Reading an antibody interface on a DUF2027 protein

The target is a DUF2027 domain-containing protein from Chitinophagaceae, and the sequence here may be just one domain of it. The binder is an antibody Fv made of VH and VL chains.

Target sequence: MIKFSELKQGDYVIAEYEGSRREGEVVRLNGDEKQVCVETEVQEFWYEPDDLYPIPMSDEAMKNLNFSKEIMPDGVVKYKKGSFRMVIPKEGDFSVVEMWYREDRRDHPDVHYVHQLQNHYLQMTKVHLTKEVMA

Starting design: VH: QVQLVQSGAEVKKPGASVKVSCKASGYTFTNARIHWVRQAPGQGLEWMGYIIAKYGKAEYNQKFKDRVTMTRDTSTSTVYMELSSLRSEDTAVYYCARPDPDSIEKIYWGQGTLVTVSS VL: DVVMTQSPLSLPVTLGQPASISCRSSQSLVSRHGNSYLHWFQQRPGQSPRRLIYKASNRVSGVPDRFSGSGSGTDFTLKISRVEAEDVGVYYCSQTYDIYRTFGGGTKVEIK

Folding the sequences together gives this model.
Amino acid sequence: MIKFSELKQGDYVIAEYEGSRREGEVVRLNGDEKQVCVETEVQEFWYEPDDLYPIPMSDEAMKNLNFSKEIMPDGVVKYKKGSFRMVIPKEGDFSVVEMWYREDRRDHPDVHYVHQLQNHYLQMTKVHLTKEVMA
Amino acid sequence: QVQLVQSGAEVKKPGASVKVSCKASGYTFTNARIHWVRQAPGQGLEWMGYIIAKYGKAEYNQKFKDRVTMTRDTSTSTVYMELSSLRSEDTAVYYCARPDPDSIEKIYWGQGTLVTVSS
Amino acid sequence: DVVMTQSPLSLPVTLGQPASISCRSSQSLVSRHGNSYLHWFQQRPGQSPRRLIYKASNRVSGVPDRFSGSGSGTDFTLKISRVEAEDVGVYYCSQTYDIYRTFGGGTKVEIK
Repeated sequence: MIKFSELKQGDYVIAEYEGSRREGEVVRLNGDEKQVCVETEVQEFWYEPDDLYPIPMSDEAMKNLNFSKEIMPDGVVKYKKGSFRMVIPKEGDFSVVEMWYREDRRDHPDVHYVHQLQNHYLQMTKVHLTKEVMA
Repeated sequence: QVQLVQSGAEVKKPGASVKVSCKASGYTFTNARIHWVRQAPGQGLEWMGYIIAKYGKAEYNQKFKDRVTMTRDTSTSTVYMELSSLRSEDTAVYYCARPDPDSIEKIYWGQGTLVTVSS
Repeated sequence: DVVMTQSPLSLPVTLGQPASISCRSSQSLVSRHGNSYLHWFQQRPGQSPRRLIYKASNRVSGVPDRFSGSGSGTDFTLKISRVEAEDVGVYYCSQTYDIYRTFGGGTKVEIK
């Protein structure tokens, strides 16, 4: 369940229509009517927040967001993008997350979903985390 | 396959109301958005609003907001558009339409319902 | 609300000659990804409308290549390179940028 207030332009979500689910990006928000415009590979379309689902954190999600991955000798996994790092206790275990941007550290952020990671990344780096590869 | 079948033509007097139905077939009535668009004789298309069948939630063109009500009956996969306080300028063909979020090329249209308002 | 203004309202054309229809929106229809959420519809006499062009310039499958769309932002054009008899009808632009849909006033194409 995603609350409308959690969403920002650029967030990745799953949009549902008649049982079909497609990953997409929030491209516009209408606060007065609580409508969310999501762009999928097919088109952009306006959705009720109740028809939007979060994308779970996963190794595949981190790869799609262009993080590099390093597995440490003790089994800890680090995901790096520029000066930002995300650390998990072992491969596949996104239940506990530690984030760093330069000297700024967040212990125990409540991050279970991609859009939550994107919002923390934005707060810490002032740059929106996207799937686009920068030139 | 989605089909939209509308109720038949209606003749009304000024001041009356009309309720046009649009029945969906070939799918379960879920979060589809059913739009209503009208076309007066010799005139262009005019968007009236939509209803989200799953939630019964409607958004209306401001022009019609005081006179239009959109409802649904999930047991029969039917949506309704009711226009009250009819005037002669409300004479038009009324269409229901369902855009397809999974195909930008496809919009499913009802066959149209002629509503004639005459004294 | 997004206002869509079409011109001309009436367009008599000799068979085989080009036709050009203009559509202007009261605000930009371009997304952050560069897509213009402007679409063109054709309504033949006695029929429901059908989509011809989506996102300003993309032809719907099965639409003849004599139809082309162009423009971005606020100014859009639909062109028919060689008008044929089956092209008679009314053409509308429409936007999906806003939750409130709006149509242009329509352009009636007819053979003179």

The site spans strands and loops. It is rich in acidic residues, including the target's E18, E25, E33, E39, E44, E48 and D51, with the aromatic Y17, F45 and W46 among them. Numbering runs sequentially along each chain. Binder residues are marked VH or VL, and unmarked residues belong to the target.

Every structure and binding effect here comes from a computer model, and none is measured. Each step is made on the best design so far and compared with it.

Step 1. How would you classify VH Y27N: affinity-enhancing, affinity-reducing or neutral?

Result: Affinity-enhancing, by prediction. In CDR-H1, the tyrosine rests against the target's E18, whereas the smaller asparagine only grazes it. No new bond accounts for the gain, though the ring is evidently dispensable beside this glutamate. The swap is carried forward.

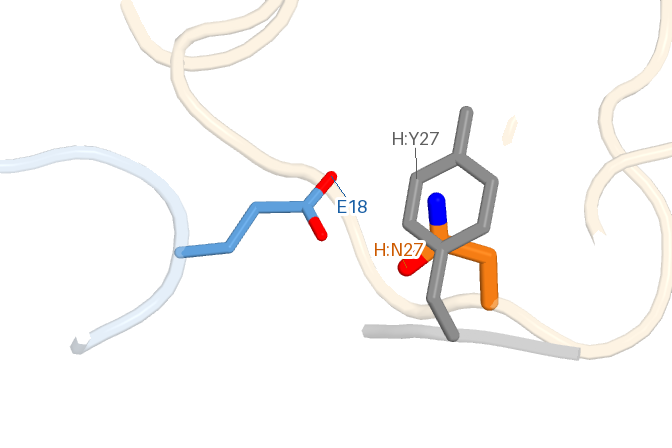
VH Y27N beside the target's E18, with the old side chain in gray, the new one in orange and target residues in blue. In every panel, a dashed line is a polar contact in that particular model; a bond that most other predictions lack is treated as absent in the text.

Step 2. Does the VL Y100K variant lose affinity for the target?

Result: Yes, the model predicts a loss. This CDR-L3 tyrosine only brushes the target's E33. Lysine could in principle pair with that acid, but it finds no stable partner, and the backbone hydrogen bond from nearby VL Y97 to W46 disappears. The tyrosine may help shape the loop, and it stays.

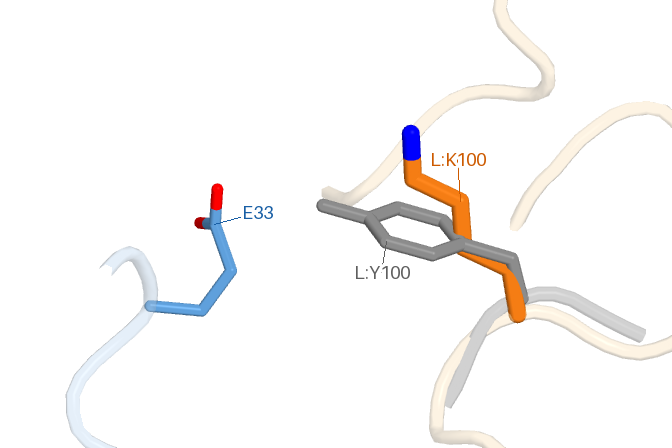
VL Y100K near the target's E33.

Step 3. Does VH N31H + VL S31R affect how the binder binds the target?

Result: It seems to: predicted binding weakens sharply. VH N31, in CDR-H1, hydrogen-bonds to D51 and to the backbone of E16 and E18 while lying against Y17. VL S31, in CDR-L1, hydrogen-bonds to E44. With larger side chains at both positions, the model cannot place the binder reliably. Crowding is plausible, but neither swap can be singled out, and both are dropped.

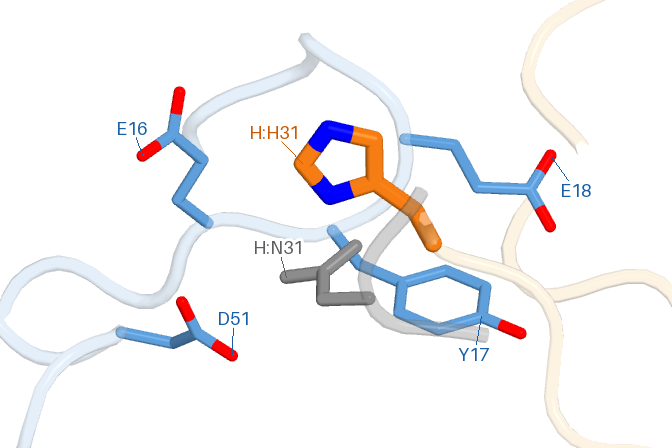
VH N31H with the target's E16, Y17, E18 and D51.

Step 4. Hypothetically, would VH I52L make this binder worse or better?

Result: Much worse, in the prediction. The CDR-H2 isoleucine sits against the target's E48, and with leucine no dependable binding arrangement emerges. The two are equal in size but branch at different carbons, so shape may matter here, although that contact alone hardly explains so large a drop. Isoleucine remains.

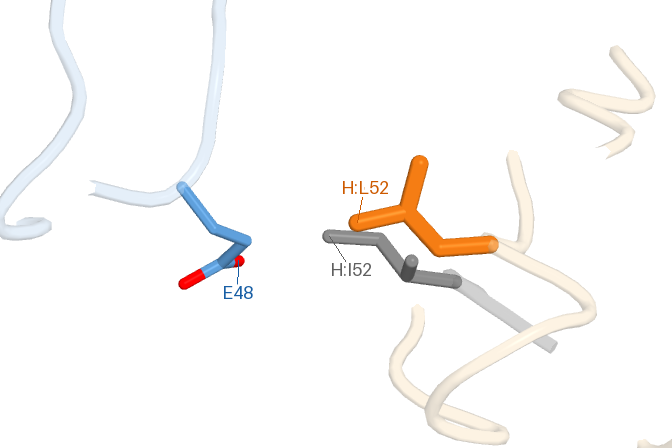
VH I52L next to the target's E48.

Step 5. Is VH R98K an upgrade?

Result: No, it is a large predicted downgrade. The CDR-H3 arginine forms a salt bridge with E18 and a hydrogen bond with Y17. Lysine keeps only the bridge. Surrounding contacts shift as well, with VH A32 leaving Y17 and VH T30 no longer pressing on E18. Charge alone appears insufficient, perhaps because arginine's broad guanidinium group can engage both partners at once. The swap is discarded.

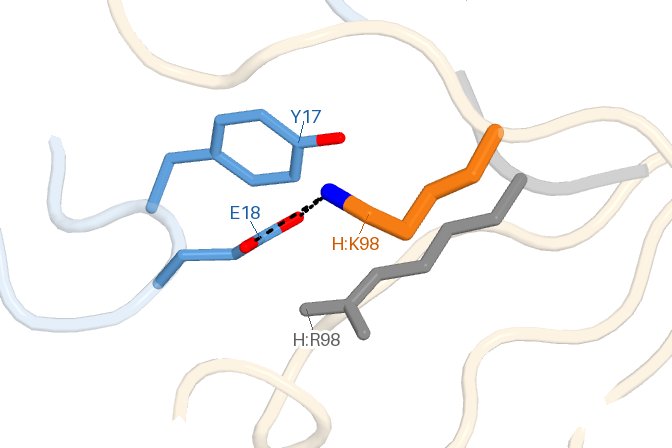
VH R98K with the target's Y17 and E18.

Step 6. Can the VH N31L variant out-bind the best design so far?

Result: No, it is expected to fall far short. Leucine is close to asparagine in size but has no polar group for bonding to D51 or the backbone of E16 and E18. It just skims Y17 and E18, and even distant CDR-L1 contacts are lost. Together with step 3, this suggests that the position needs a compact amide, so asparagine is retained.

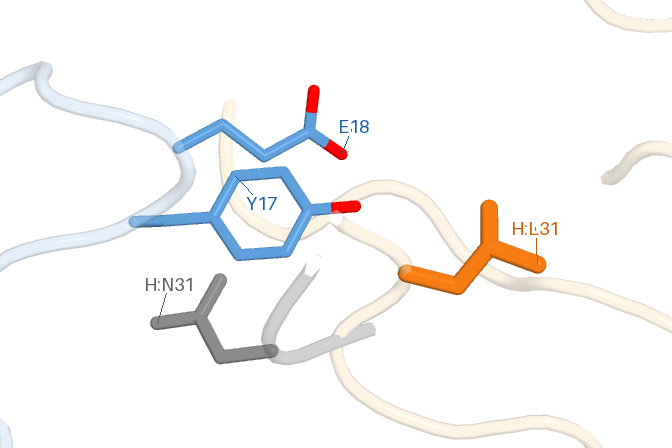
VH N31L with the target's Y17 and E18, the old binder laid onto the new pose.

Step 7. Is VH I104V + VL Y97W affinity-enhancing, affinity-reducing or neutral?

Result: Affinity-enhancing, according to the model. In CDR-H3, valine keeps isoleucine's contact with Q43 and also meets V42. In CDR-L3, tryptophan keeps tyrosine's packing and backbone hydrogen bond with R28, though not the backbone bond to W46. A broad ring is a natural partner for arginine's flat tip.

CDR-L1 also resettles: VL H33 gains a hydrogen bond to E132 and VL Y37 one to E39, while VL S31 lets go of E44. The credit cannot be divided between the swaps, and both are carried forward.

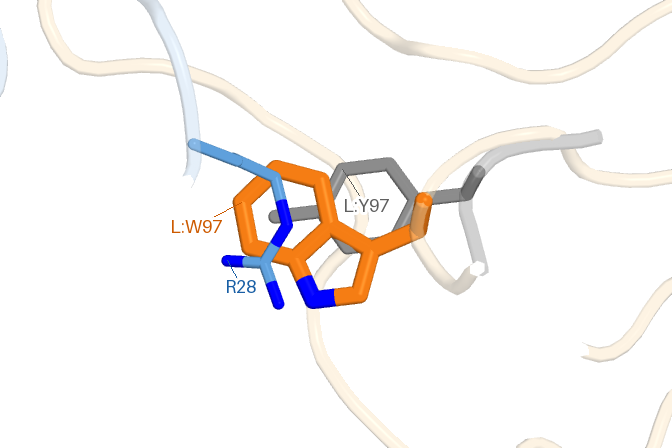
VL Y97W against the target's R28.

Step 8. Does the VH D100A + VL R32S variant lose affinity?

Result: Yes, the computed loss is large. The backbone of VH D100, in CDR-H3, hydrogen-bonds to Q43, and VL R32, in CDR-L1, forms a salt bridge with E25. Both links vanish, and VH R33 loses its bond to Q35 and its packing on W46. Serine is too short and lacks the charge to replace arginine, while alanine may alter how CDR-H3 sits. Either could be responsible, and neither is kept.

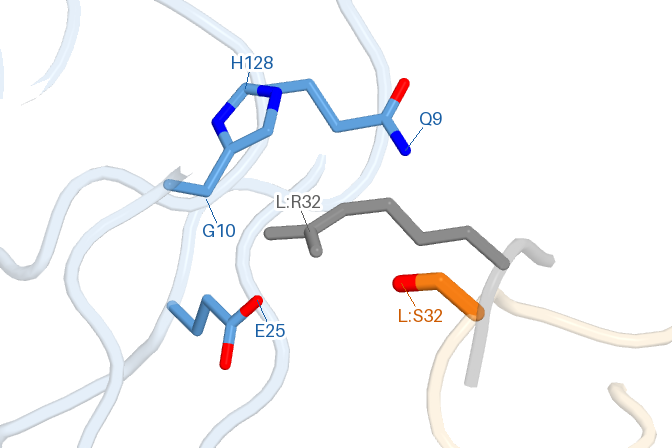
VL R32S with the target's Q9, G10, E25 and H128.

Step 9. Does VL I99V change how well the binder binds?

Result: It doesn't appear to, as modelled. Like isoleucine, valine in this CDR-L3 position nestles against Q35 and W46. It trades E33 for N30, while VL Y100 picks up a hydrogen bond to E33. Either branched hydrophobic residue seems adequate, and with nothing gained, isoleucine stays.

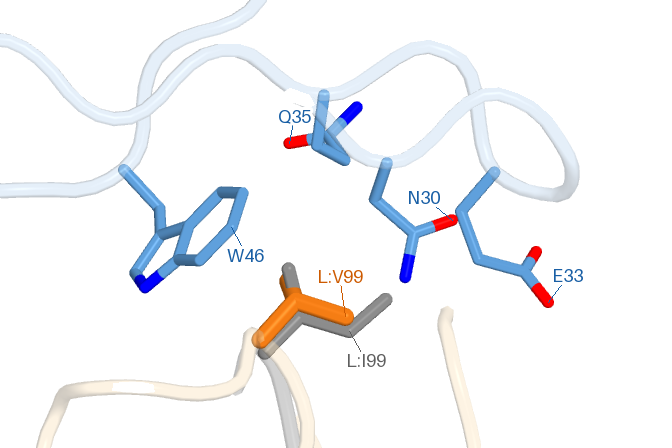
VL I99V among the target's N30, E33, Q35 and W46.

Step 10. Would VH K57R make binding worse or better?

Result: Neither, by prediction. In CDR-H2, arginine preserves lysine's packing and salt bridge with E48, giving up the hydrogen bond to the backbone of E33. Unlike VH position 98, this one seems to accept either long, positive side chain. The best design so far is unchanged.

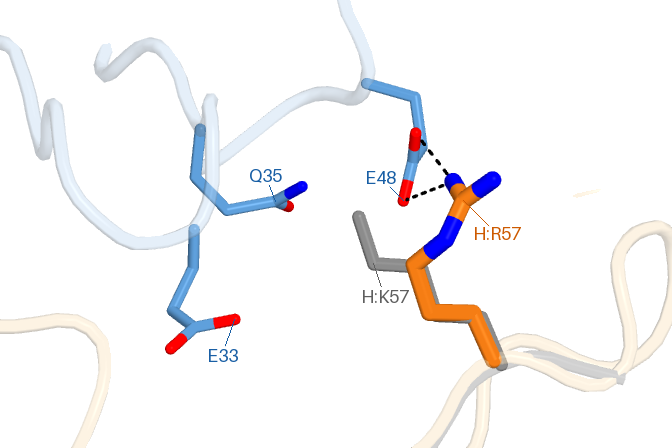
VH K57R with the target's E33, Q35 and E48.

Step 11. Is VH R33S an upgrade?

Result: No, the model makes it a steep downgrade. This CDR-H1 arginine lies along W46 and hydrogen-bonds to its backbone and to Q35. With serine, the model finds no convincing way to dock the binder. So short a side chain probably cannot supply either the reach or the packing surface, and arginine is kept.

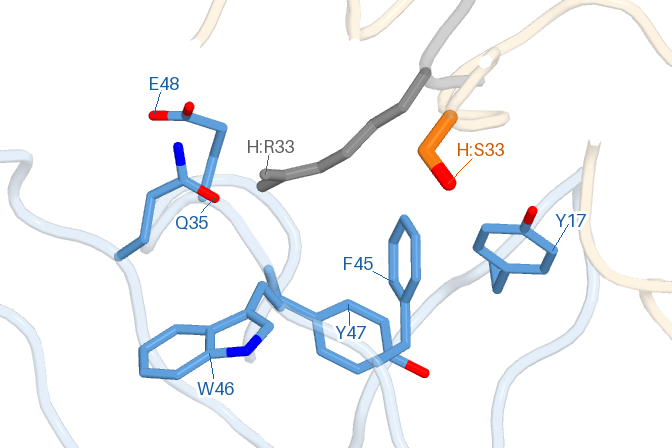
VH R33S with the target's Y17, Q35, F45, W46, Y47 and E48.

Step 12. Can VH Y55F + VH D102E out-bind the best design so far?

Result: No, its predicted binding falls short. In CDR-H2, phenylalanine still covers E48, D50 and D51 but lacks the hydroxyl that bonds to D51. In CDR-H3, glutamate keeps aspartate's salt bridge with R22, using a longer side chain. A purely nonpolar ring among acids might be unfavorable, or the extra length might strain the loop. The pair is dropped with the cause unresolved.

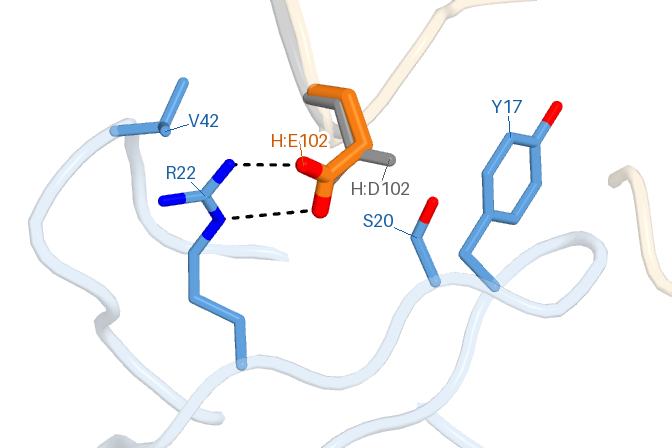
VH D102E with the target's Y17, S20, R22 and V42.

Step 13. Where does VH D100L + VH S103G belong: affinity-enhancing, affinity-reducing or neutral?

Result: Strongly affinity-reducing, in the model. Both swaps lie in CDR-H3. The backbone bond from VH position 100 to Q43 goes again, as do VH R98's bond to Y17 and VH P99's contact with F45. Serine and glycine at VH position 103 both make only glancing contact, but glycine could loosen the loop. The echo of step 8 suggests that aspartate supports the loop's shape, although it is never replaced alone. Both swaps are set aside.

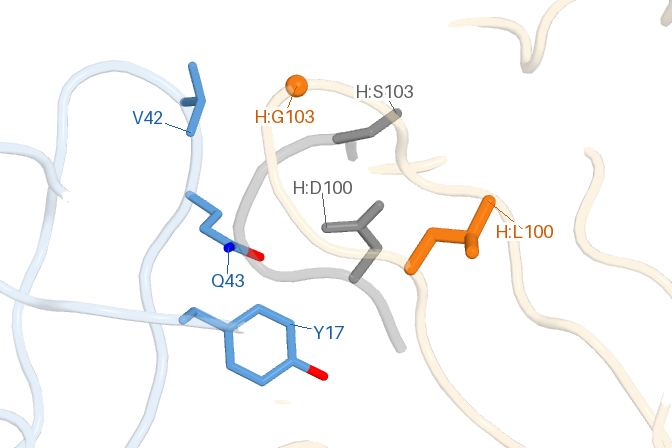
VH D100L + VH S103G with the target's Y17, V42 and Q43.

Step 14. Does the VH Y55S variant lose affinity?

Result: No, predicted affinity is about preserved. Serine gives up the ring's packing and the bond to D51, and hydrogen-bonds to E48 instead. VH K57 also loses its salt bridge with E48. Those contacts therefore look replaceable, and a hydroxyl facing this acidic patch may matter more than a ring. With no clear gain, tyrosine remains.

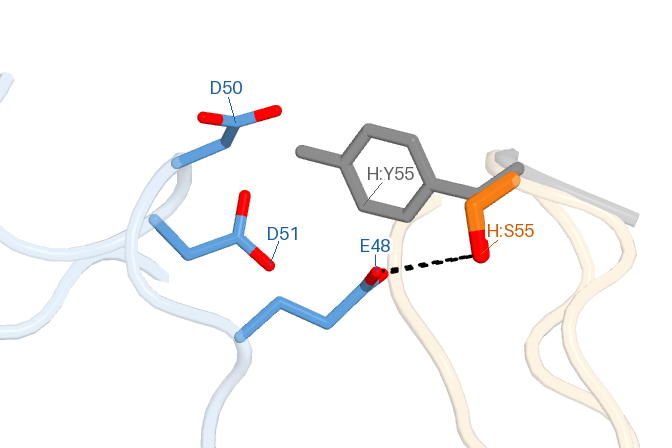
VH Y55S facing the target's E48, D50 and D51.

Step 15. Does VL D98N affect binding?

Result: Not appreciably, the prediction says. This CDR-L3 aspartate has only marginal contact with N30 and W46, and asparagine only with W46. Removing the charge probably matters little because neither side chain is really engaged. The swap is not adopted.

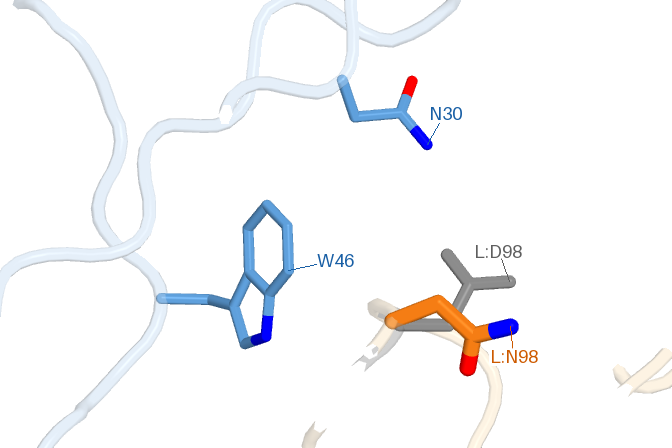
VL D98N near the target's N30 and W46.

Step 16. Hypothetically, would VH K57N + VH S103F leave the binder worse or better?

Result: Far worse, as computed. Asparagine replaces lysine's salt bridge to E48 with a hydrogen bond and loses the link to the backbone of E33. Phenylalanine, like serine, scarcely meets V42 and Q43. Since step 14 loses the same bridge at no clear cost, that loss may not explain the drop, and the bulky ring could be disturbing CDR-H3. The contacts do not settle it, and neither swap is kept.

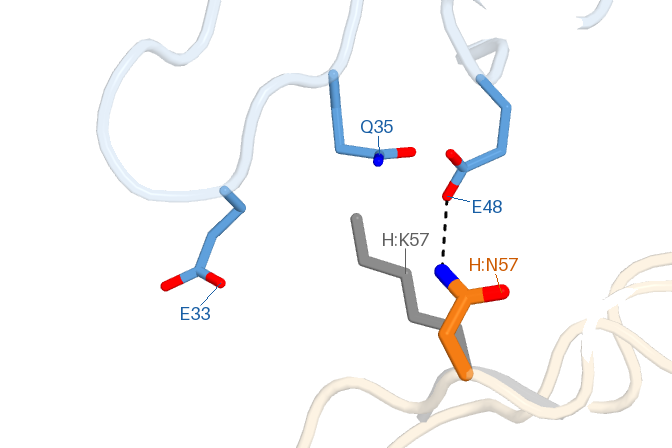
VH K57N with the target's E33, Q35 and E48.

The best design overall is the one from step 7, carrying VH Y27N + VH I104V + VL Y97W. Its modelled interface is confident, and it is predicted to bind far better than the starting design.

Final design: VH: QVQLVQSGAEVKKPGASVKVSCKASGNTFTNARIHWVRQAPGQGLEWMGYIIAKYGKAEYNQKFKDRVTMTRDTSTSTVYMELSSLRSEDTAVYYCARPDPDSVEKIYWGQGTLVTVSS VL: DVVMTQSPLSLPVTLGQPASISCRSSQSLVSRHGNSYLHWFQQRPGQSPRRLIYKASNRVSGVPDRFSGSGSGTDFTLKISRVEAEDVGVYYCSQTWDIYRTFGGGTKVEIK

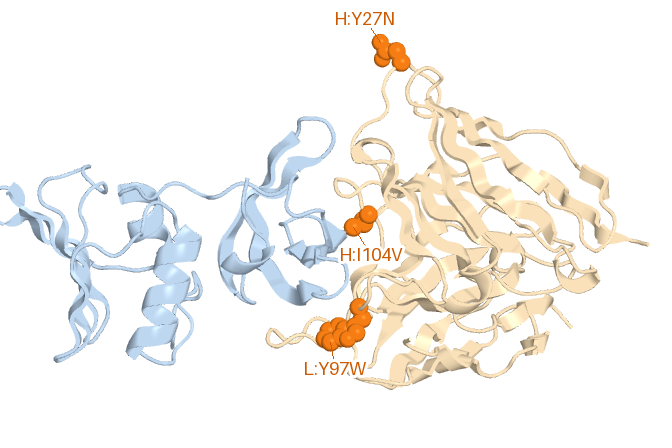
The whole final complex, with the target in pale blue, the binder in pale orange and the side chains that differ from the start as orange spheres.

What does this target want from a binder? The predictions favor VH N31 as a compact amide beside the target's E16 to E18 and D51, arginine at VH position 98 to hold Y17 and E18, arginine at VH position 33 along Q35 and W46, and isoleucine at VH position 52 against E48. Paired swaps give weaker support for keeping VH D100 near Q43 and VL R32 opposite E25.

Around these anchors, they favor asparagine at VH position 27, and valine at VH position 104 together with tryptophan at VL position 97. They tolerate tyrosine or serine at VH position 55, lysine or arginine at VH position 57, aspartate or asparagine at VL position 98, and isoleucine or valine at VL position 99. They argue against shortening VH R33, making VH N31 hydrophobic, or trusting look-alike swaps such as VH I52L and VH R98K. Acidic as the site is, they also disfavor adding positive charge where it finds no partner, as with VL Y100K.